# Edits to a nanobody against a bacteriocin immunity protein

The target is a bacteriocin immunity protein from Lactobacillaceae.

Target sequence: MSTDKDLTVRANAKQYIDDLYNQLIVRKDQSSELRDITDVLLQSYKKMDDVKNPEALVNRLVNYIRSQALKAKIHFPSDQENLVIELETIGQRAGLNGVYMADYSDKSQFYSLLEKIPKR

Starting nanobody, numbered sequentially along the chain: QVQLVESGGGMVQPGGSLRLSCAASGFTSNNGLMSWVRRAPGKGPEWVSDIGYNGVLIWYADSVKGRFTISRDNAKNTLYLQMNSLKPEDTALYYCARVESVGGKSELHWGQGTQVTVSS

This is the structural model for those sequences.
Amino acid sequence: MSTDKDLTVRANAKQYIDDLYNQLIVRKDQSSELRDITDVLLQSYKKMDDVKNPEALVNRLVNYIRSQALKAKIHFPSDQENLVIELETIGQRAGLNGVYMADYSDKSQFYSLLEKIPKR
Amino acid sequence: QVQLVESGGGMVQPGGSLRLSCAASGFTSNNGLMSWVRRAPGKGPEWVSDIGYNGVLIWYADSVKGRFTISRDNAKNTLYLQMNSLKPEDTALYYCARVESVGGKSELHWGQGTQVTVSS
Repeated sequence: MSTDKDLTVRANAKQYIDDLYNQLIVRKDQSSELRDITDVLLQSYKKMDDVKNPEALVNRLVNYIRSQALKAKIHFPSDQENLVIELETIGQRAGLNGVYMADYSDKSQFYSLLEKIPKR
Repeated sequence: QVQLVESGGGMVQPGGSLRLSCAASGFTSNNGLMSWVRRAPGKGPEWVSDIGYNGVLIWYADSVKGRFTISRDNAKNTLYLQMNSLKPEDTALYYCARVESVGGKSELHWGQGTQVTVSS
């Protein structure tokens, strides 16, 4: 019965995503990259209950966050960094299953063909 | 070089307890997910438990839930598995594993294993 484990993973991921999102949207230093991060956090939250592999989604999410933060030299204070670390822990479980990442700097990977990708 | 070294295995009667240790060295990242995996005679690997870097997220296989406790001491770079109420079906070679993310790719590292034998 792995479904109980999946529900817990999804619930934990959604809580961490929600907490991180709410902290990021009120930062004073809103760059285009920070807004892209918050767009992707929101999209991942919306998709979390529907994706086949939540750990793989979270892995892509964390890699995107780290890539954009490096690009824009975004500093995460300890509260925010801890939330990213917990998401990273969830995503690292995908590595046990051998799941590959595509281009993790590409925002479009988080949207379906019918969804509008917010321009930032 | 990176190294994982398990210890603490041995022979024990049903109902007994053992504590396994895994000493990690040579890793450049502190944020690796750590795991216990076991291989019973004539069987493939069976995942036992995962623990995240800061010990907040912990997962157990149903077969060990309530009997085994995973923990880690990051100051000593050591992973632990406290095994209580041991059963003959817990007889296996127990491996420590560590997952790291490097440049968006997952790296999986293993120890050599420590033998646990539960018999009358």

Binding has not been measured, and every structure and outcome described here is a computed prediction.

Step 1. When L108Q is introduced into the starting design, the first baseline, predicted binding declines. Leu108, in the binder's CDR3 loop, only grazes target Leu96, and the glutamine variant cannot be placed reliably on the target. Even this marginal contact may favor a nonpolar side chain.

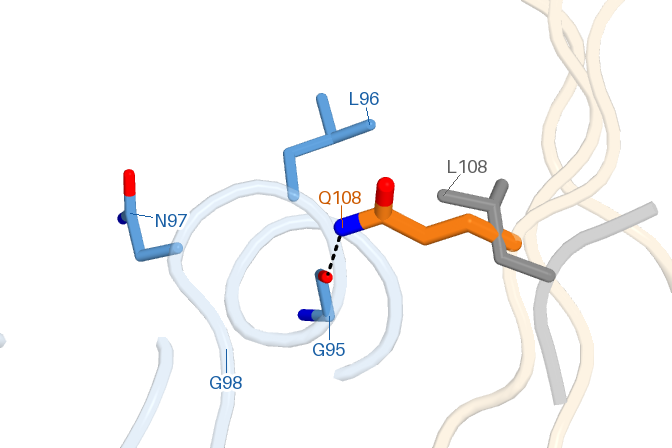
L108Q near target Gly95, Leu96 and Asn97, with the old side chain gray, the new one orange and target residues blue. Here and below, any dashes link polar atoms that lie close in one sampled model; the text counts only contacts that most of the models share.

Step 2. In the V99Q variant, predicted recognition of the target is poorer. Val99 of CDR3 rests against target Gln92 and Leu96, whereas glutamine yields no dependable complex. A longer, polar side chain probably makes a worse neighbor for the leucine.

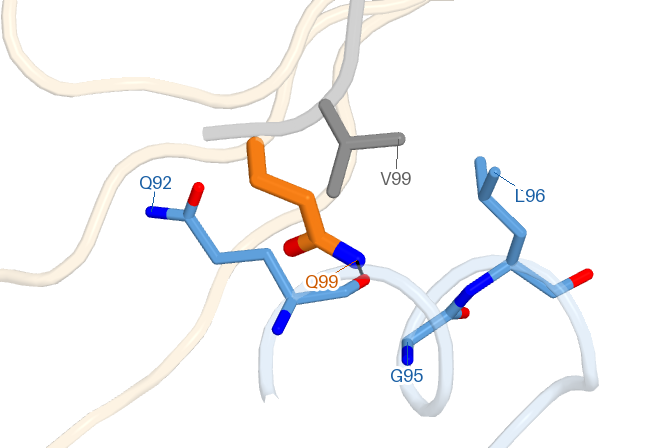
V99Q with target Gln92, Gly95 and Leu96.

Step 3. With W59L applied, binding is expected to be greatly reduced. Trp59 of CDR2 lies against target Thr89 and Arg93; with leucine, the binder's position becomes uncertain. An indole offers arginine a broad aromatic surface, which leucine presumably cannot replace despite being hydrophobic.

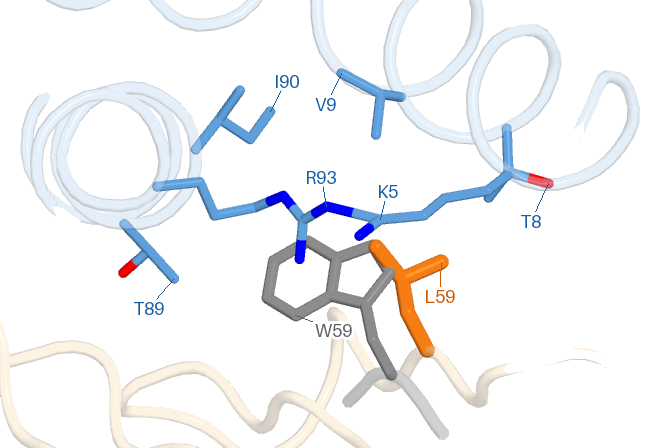
W59L with target Thr89, Ile90 and Arg93.

Step 4. The computed effect of N31D on binding is unfavorable. Asn31 of CDR1 makes a backbone hydrogen bond with target Gln92, and the variant has no well-defined binding mode. That bond does not explain the loss, since aspartate keeps the same backbone, but nearby target Glu88 might repel the added charge.

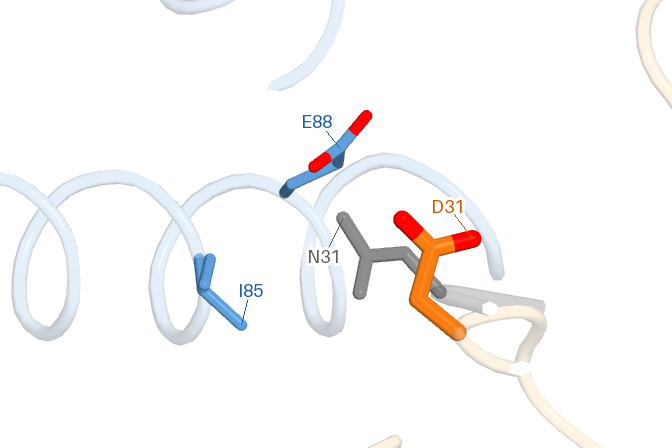
N31D laid onto the baseline pose, beside target Ile85 and Glu88.

Step 5. The G52D variant is predicted to bind far less strongly than the baseline. Gly52 of CDR2 just reaches target Thr89, and no credible arrangement emerges with aspartate. The site may lack room for a side chain, or the carboxylate may come too close to target Glu86.

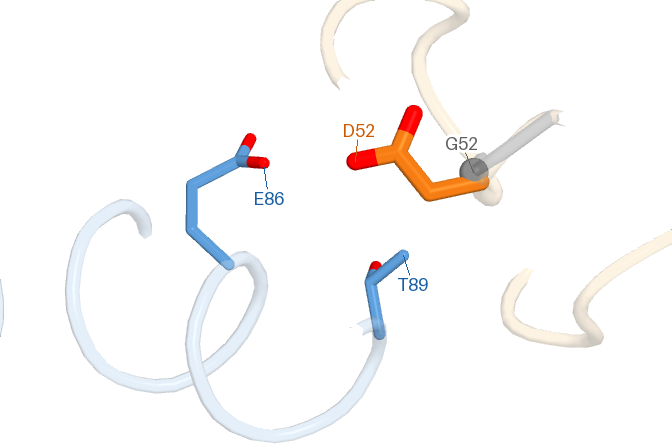
G52D laid onto the baseline pose, beside target Glu86 and Thr89.

Step 6. Modeling suggests that, upon D50E, the binder loses much of its affinity. Asp50 of CDR2 forms a salt bridge with target Arg93, while the contacts of glutamate cannot be assigned. The charge is unchanged, so the extra methylene probably upsets the geometry of the pair.

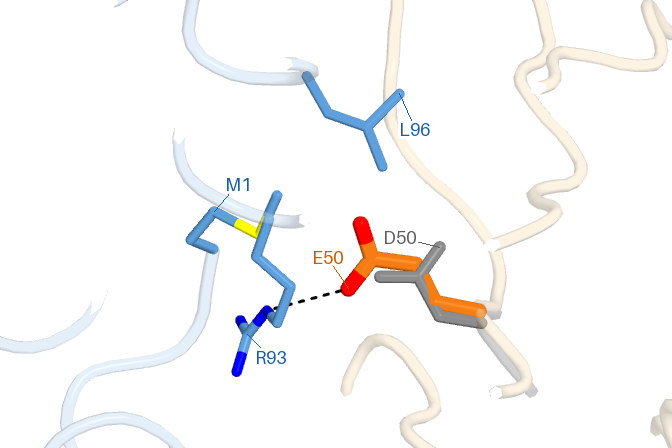
D50E with target Arg93 and Leu96.

Step 7. When G32D is introduced, predicted binding declines sharply. Gly32 of CDR1 brushes target Gln92, and the variant finds no convincing fit. Binder residues 31 and 33 both make backbone hydrogen bonds with that glutamine, so a side chain between them could distort the loop.

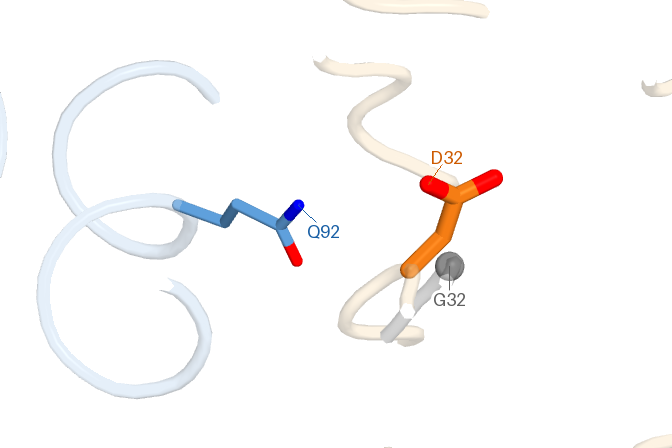
G32D with target Gln92.

Step 8. In the L57R variant, modeled recognition is much poorer. Leu57 of CDR2 nestles against target Thr89 and Ile90, but arginine leaves the complex unresolved. A long, charged side chain seems ill suited to the methyl groups of this patch.

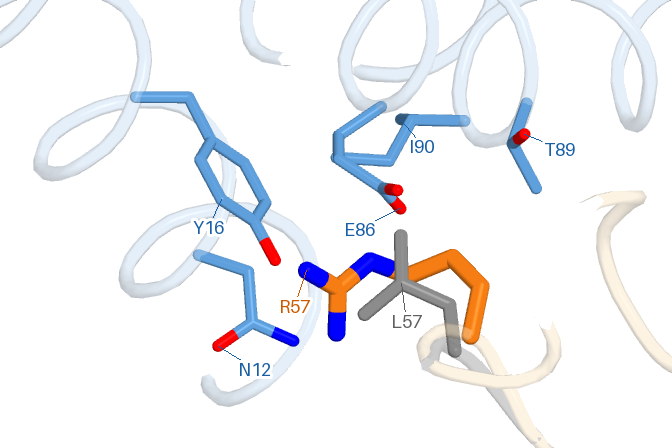
L57R laid onto the baseline pose, near target Tyr16, Glu86, Thr89 and Ile90.

Step 9. With L57I applied, binding is expected to be reduced. The leucine's packing against target Thr89 and Ile90 gives way to an uncertain placement. Isoleucine has the same size and is also hydrophobic, which suggests that the position of the branch matters.

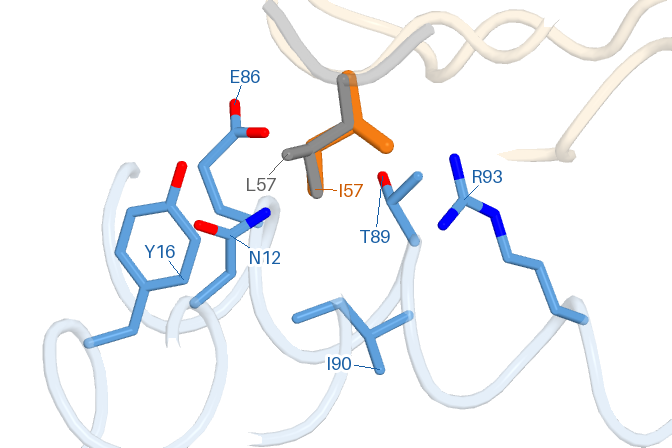
L57I with target Tyr16, Thr89, Ile90 and Arg93.

Step 10. The computed effect of N54E on binding is strongly unfavorable. Asn54 of CDR2 hydrogen-bonds to target Glu86, and the variant gives no trustworthy complex. Glutamate replaces a hydrogen-bond donor with a negative charge, plausibly turning attraction into repulsion.

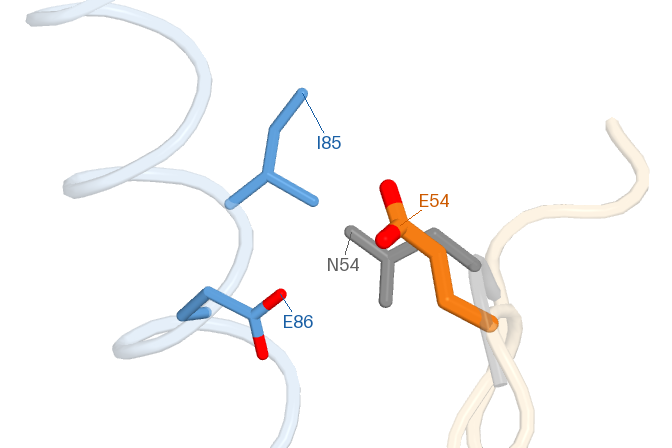
N54E with target Ile85 and Glu86.

Step 11. The S101K variant is predicted to bind much more weakly than the baseline. Ser101 of CDR3 lightly contacts target Glu88 and Gln92. Lysine could in principle pair with the glutamate, but no reliable structure supports this. Such slight contacts leave the large loss unexplained.

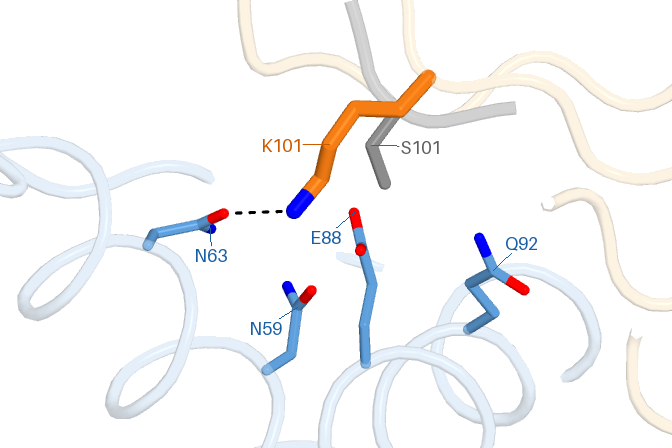
S101K with target Asn63, Glu88 and Gln92.

Step 12. Modeling suggests that V99W costs the binder affinity. Valine fits against target Gln92 and Leu96, whereas tryptophan leaves the binding mode in doubt. Together with step 2, this points to a space suited to a compact nonpolar group.

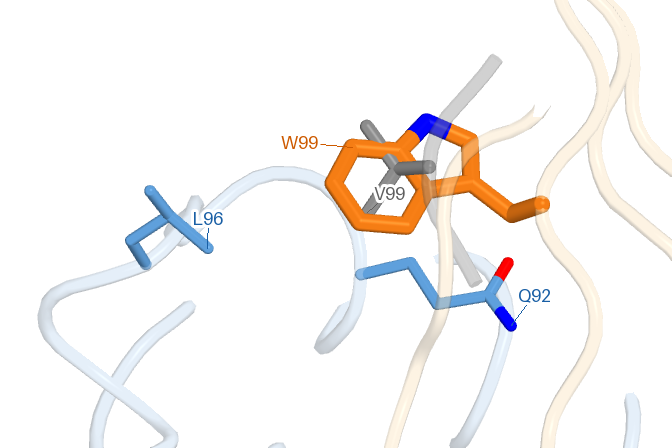
V99W with target Gln92 and Leu96.

Step 13. When L57V is introduced, predicted binding falls steeply. The contacts with target Thr89 and Ile90 can no longer be established. Valine branches near the backbone as isoleucine does, and its shorter reach may explain why it fares worse still.

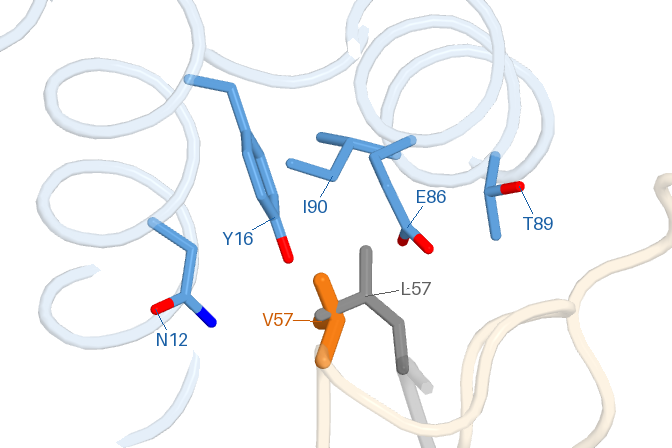
L57V with target Tyr16, Thr89 and Ile90.

Step 14. In the S106L variant, predicted recognition is better. Ser106 of CDR3 only skims target Gly95, while leucine packs against Asn59, Gln92, Ala94 and Gly95. Binder framework residue Trp47 also gains contact with target Leu96. Leucine probably fills space left open by the small alanine and glycine of the target helix. This variant becomes the baseline.

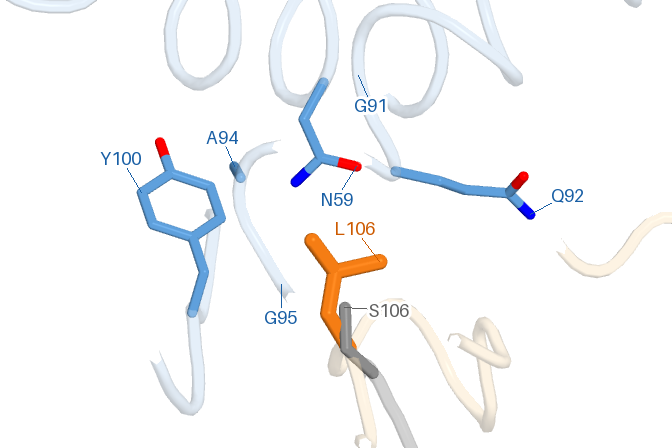
S106L with target Asn59, Gln92, Ala94 and Gly95.

Step 15. With L106Y applied to the new baseline, binding is expected to be reduced. Tyrosine still packs against target Asn59, Gln92 and Gly95, adds a hydrogen bond to Asn59, and trades Ala94 for Gly91. Binder Trp47 switches from target Leu96 to Lys5. The new bond apparently does not compensate for the altered packing, and Leu106 stays.

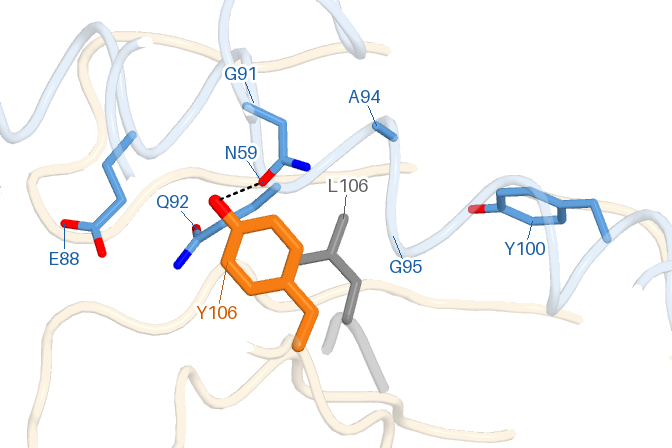
L106Y with target Asn59, Gly91, Gln92, Ala94 and Gly95.

Step 16. The computed effect of N54D on binding is very unfavorable. Asparagine hydrogen-bonds to target Glu86, but the aspartate variant has no clear orientation on the target. The two side chains are nearly identical in shape, so the added charge and lost donor are the likely causes, as in step 10.

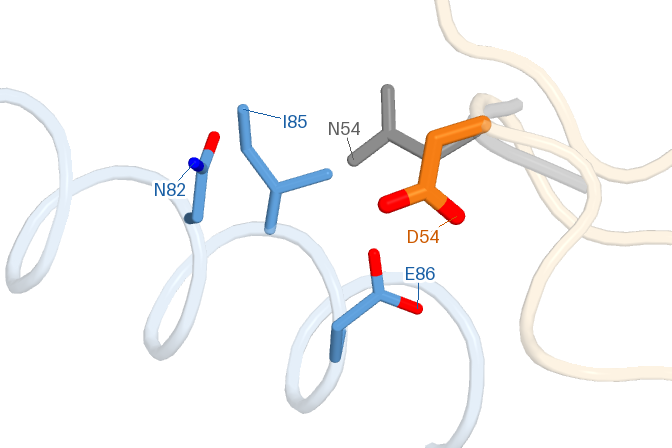
N54D laid onto the baseline pose, beside target Asn82, Ile85 and Glu86.

Step 17. The L57Q variant is predicted to bind far less strongly than the baseline. In this baseline, binder Leu57 contacts target Asn12, Tyr16 and Glu86 as well as Thr89 and Ile90. Glutamine gives no secure placement, perhaps because its amide would shed water here without finding suitable partners.

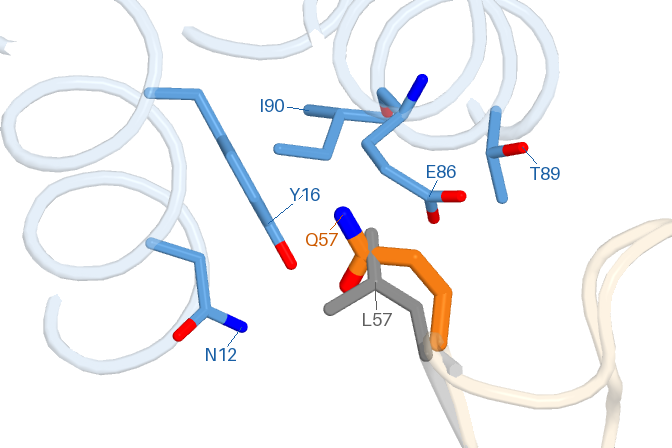
L57Q laid onto the baseline pose, near target Asn12, Tyr16, Glu86, Thr89 and Ile90.

Step 18. Modeling suggests that, upon N54T, the binder gains affinity. Threonine preserves the hydrogen bond to target Glu86 and also packs against that residue, although binder Trp47 loses its contact with target Leu96. A neutral hydroxyl donor with an adjacent methyl group seems to serve both roles. The edit is kept.

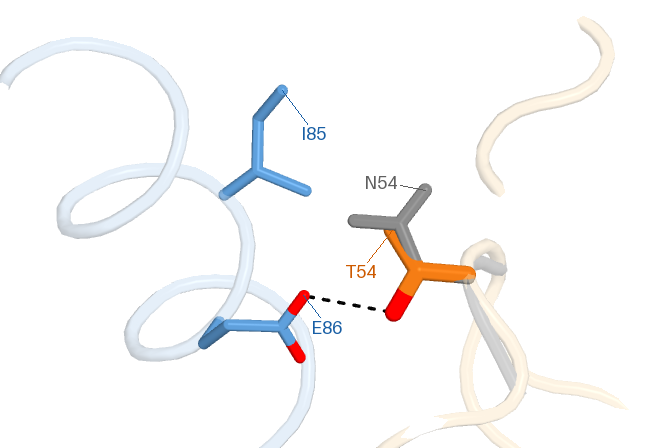
N54T beside target Ile85 and Glu86, with the previous binder laid onto the new pose.

The best design combines S106L and N54T. Its predicted binding is far better than that of the start, and its interface is modeled with moderate confidence.

Final sequence: QVQLVESGGGMVQPGGSLRLSCAASGFTSNNGLMSWVRRAPGKGPEWVSDIGYTGVLIWYADSVKGRFTISRDNAKNTLYLQMNSLKPEDTALYYCARVESVGGKLELHWGQGTQVTVSS

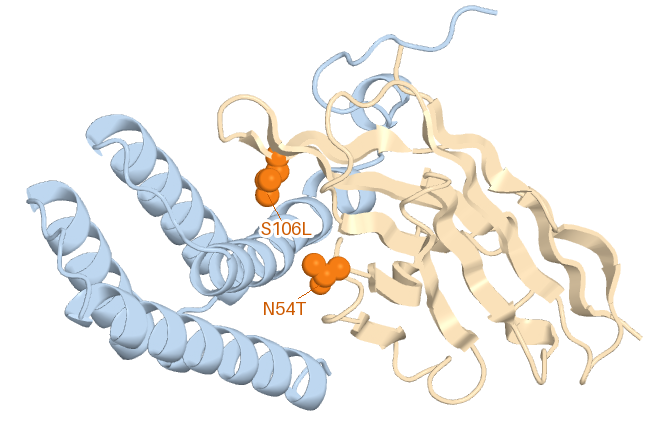
The final complex, with the target pale blue, the binder pale orange and the changed side chains, Thr54 and Leu106, as orange spheres.

Against this target, the predictions favor a close fit along the helical surface from Glu86 to Leu96. In the binder's CDR2, that means aspartate at 50 to pair with target Arg93, and tryptophan at 59 to cover Thr89, Ile90 and Arg93. Position 57 prefers leucine to every charged, polar or beta-branched replacement tried. Position 54 suits a neutral donor facing target Glu86, with threonine ahead of asparagine.

In CDR3, the predictions favor aliphatic side chains of matching size: valine at 99 and leucine at 108 beside target Leu96, and leucine at 106 over target Ala94 and Gly95. Backbone hydrogen bonds also link binder Leu33 to target Gln92 and binder Gly104 to target Asn63, though neither binder position is tested by an edit.

The predictions disfavor acidic residues at binder positions 31, 32, 52 and 54, lysine at 101, and aromatic bulk at 99 or 106. Conservative edits at 50 and 57 are also best avoided, since length and branching appear to matter there even when charge or hydrophobicity is preserved.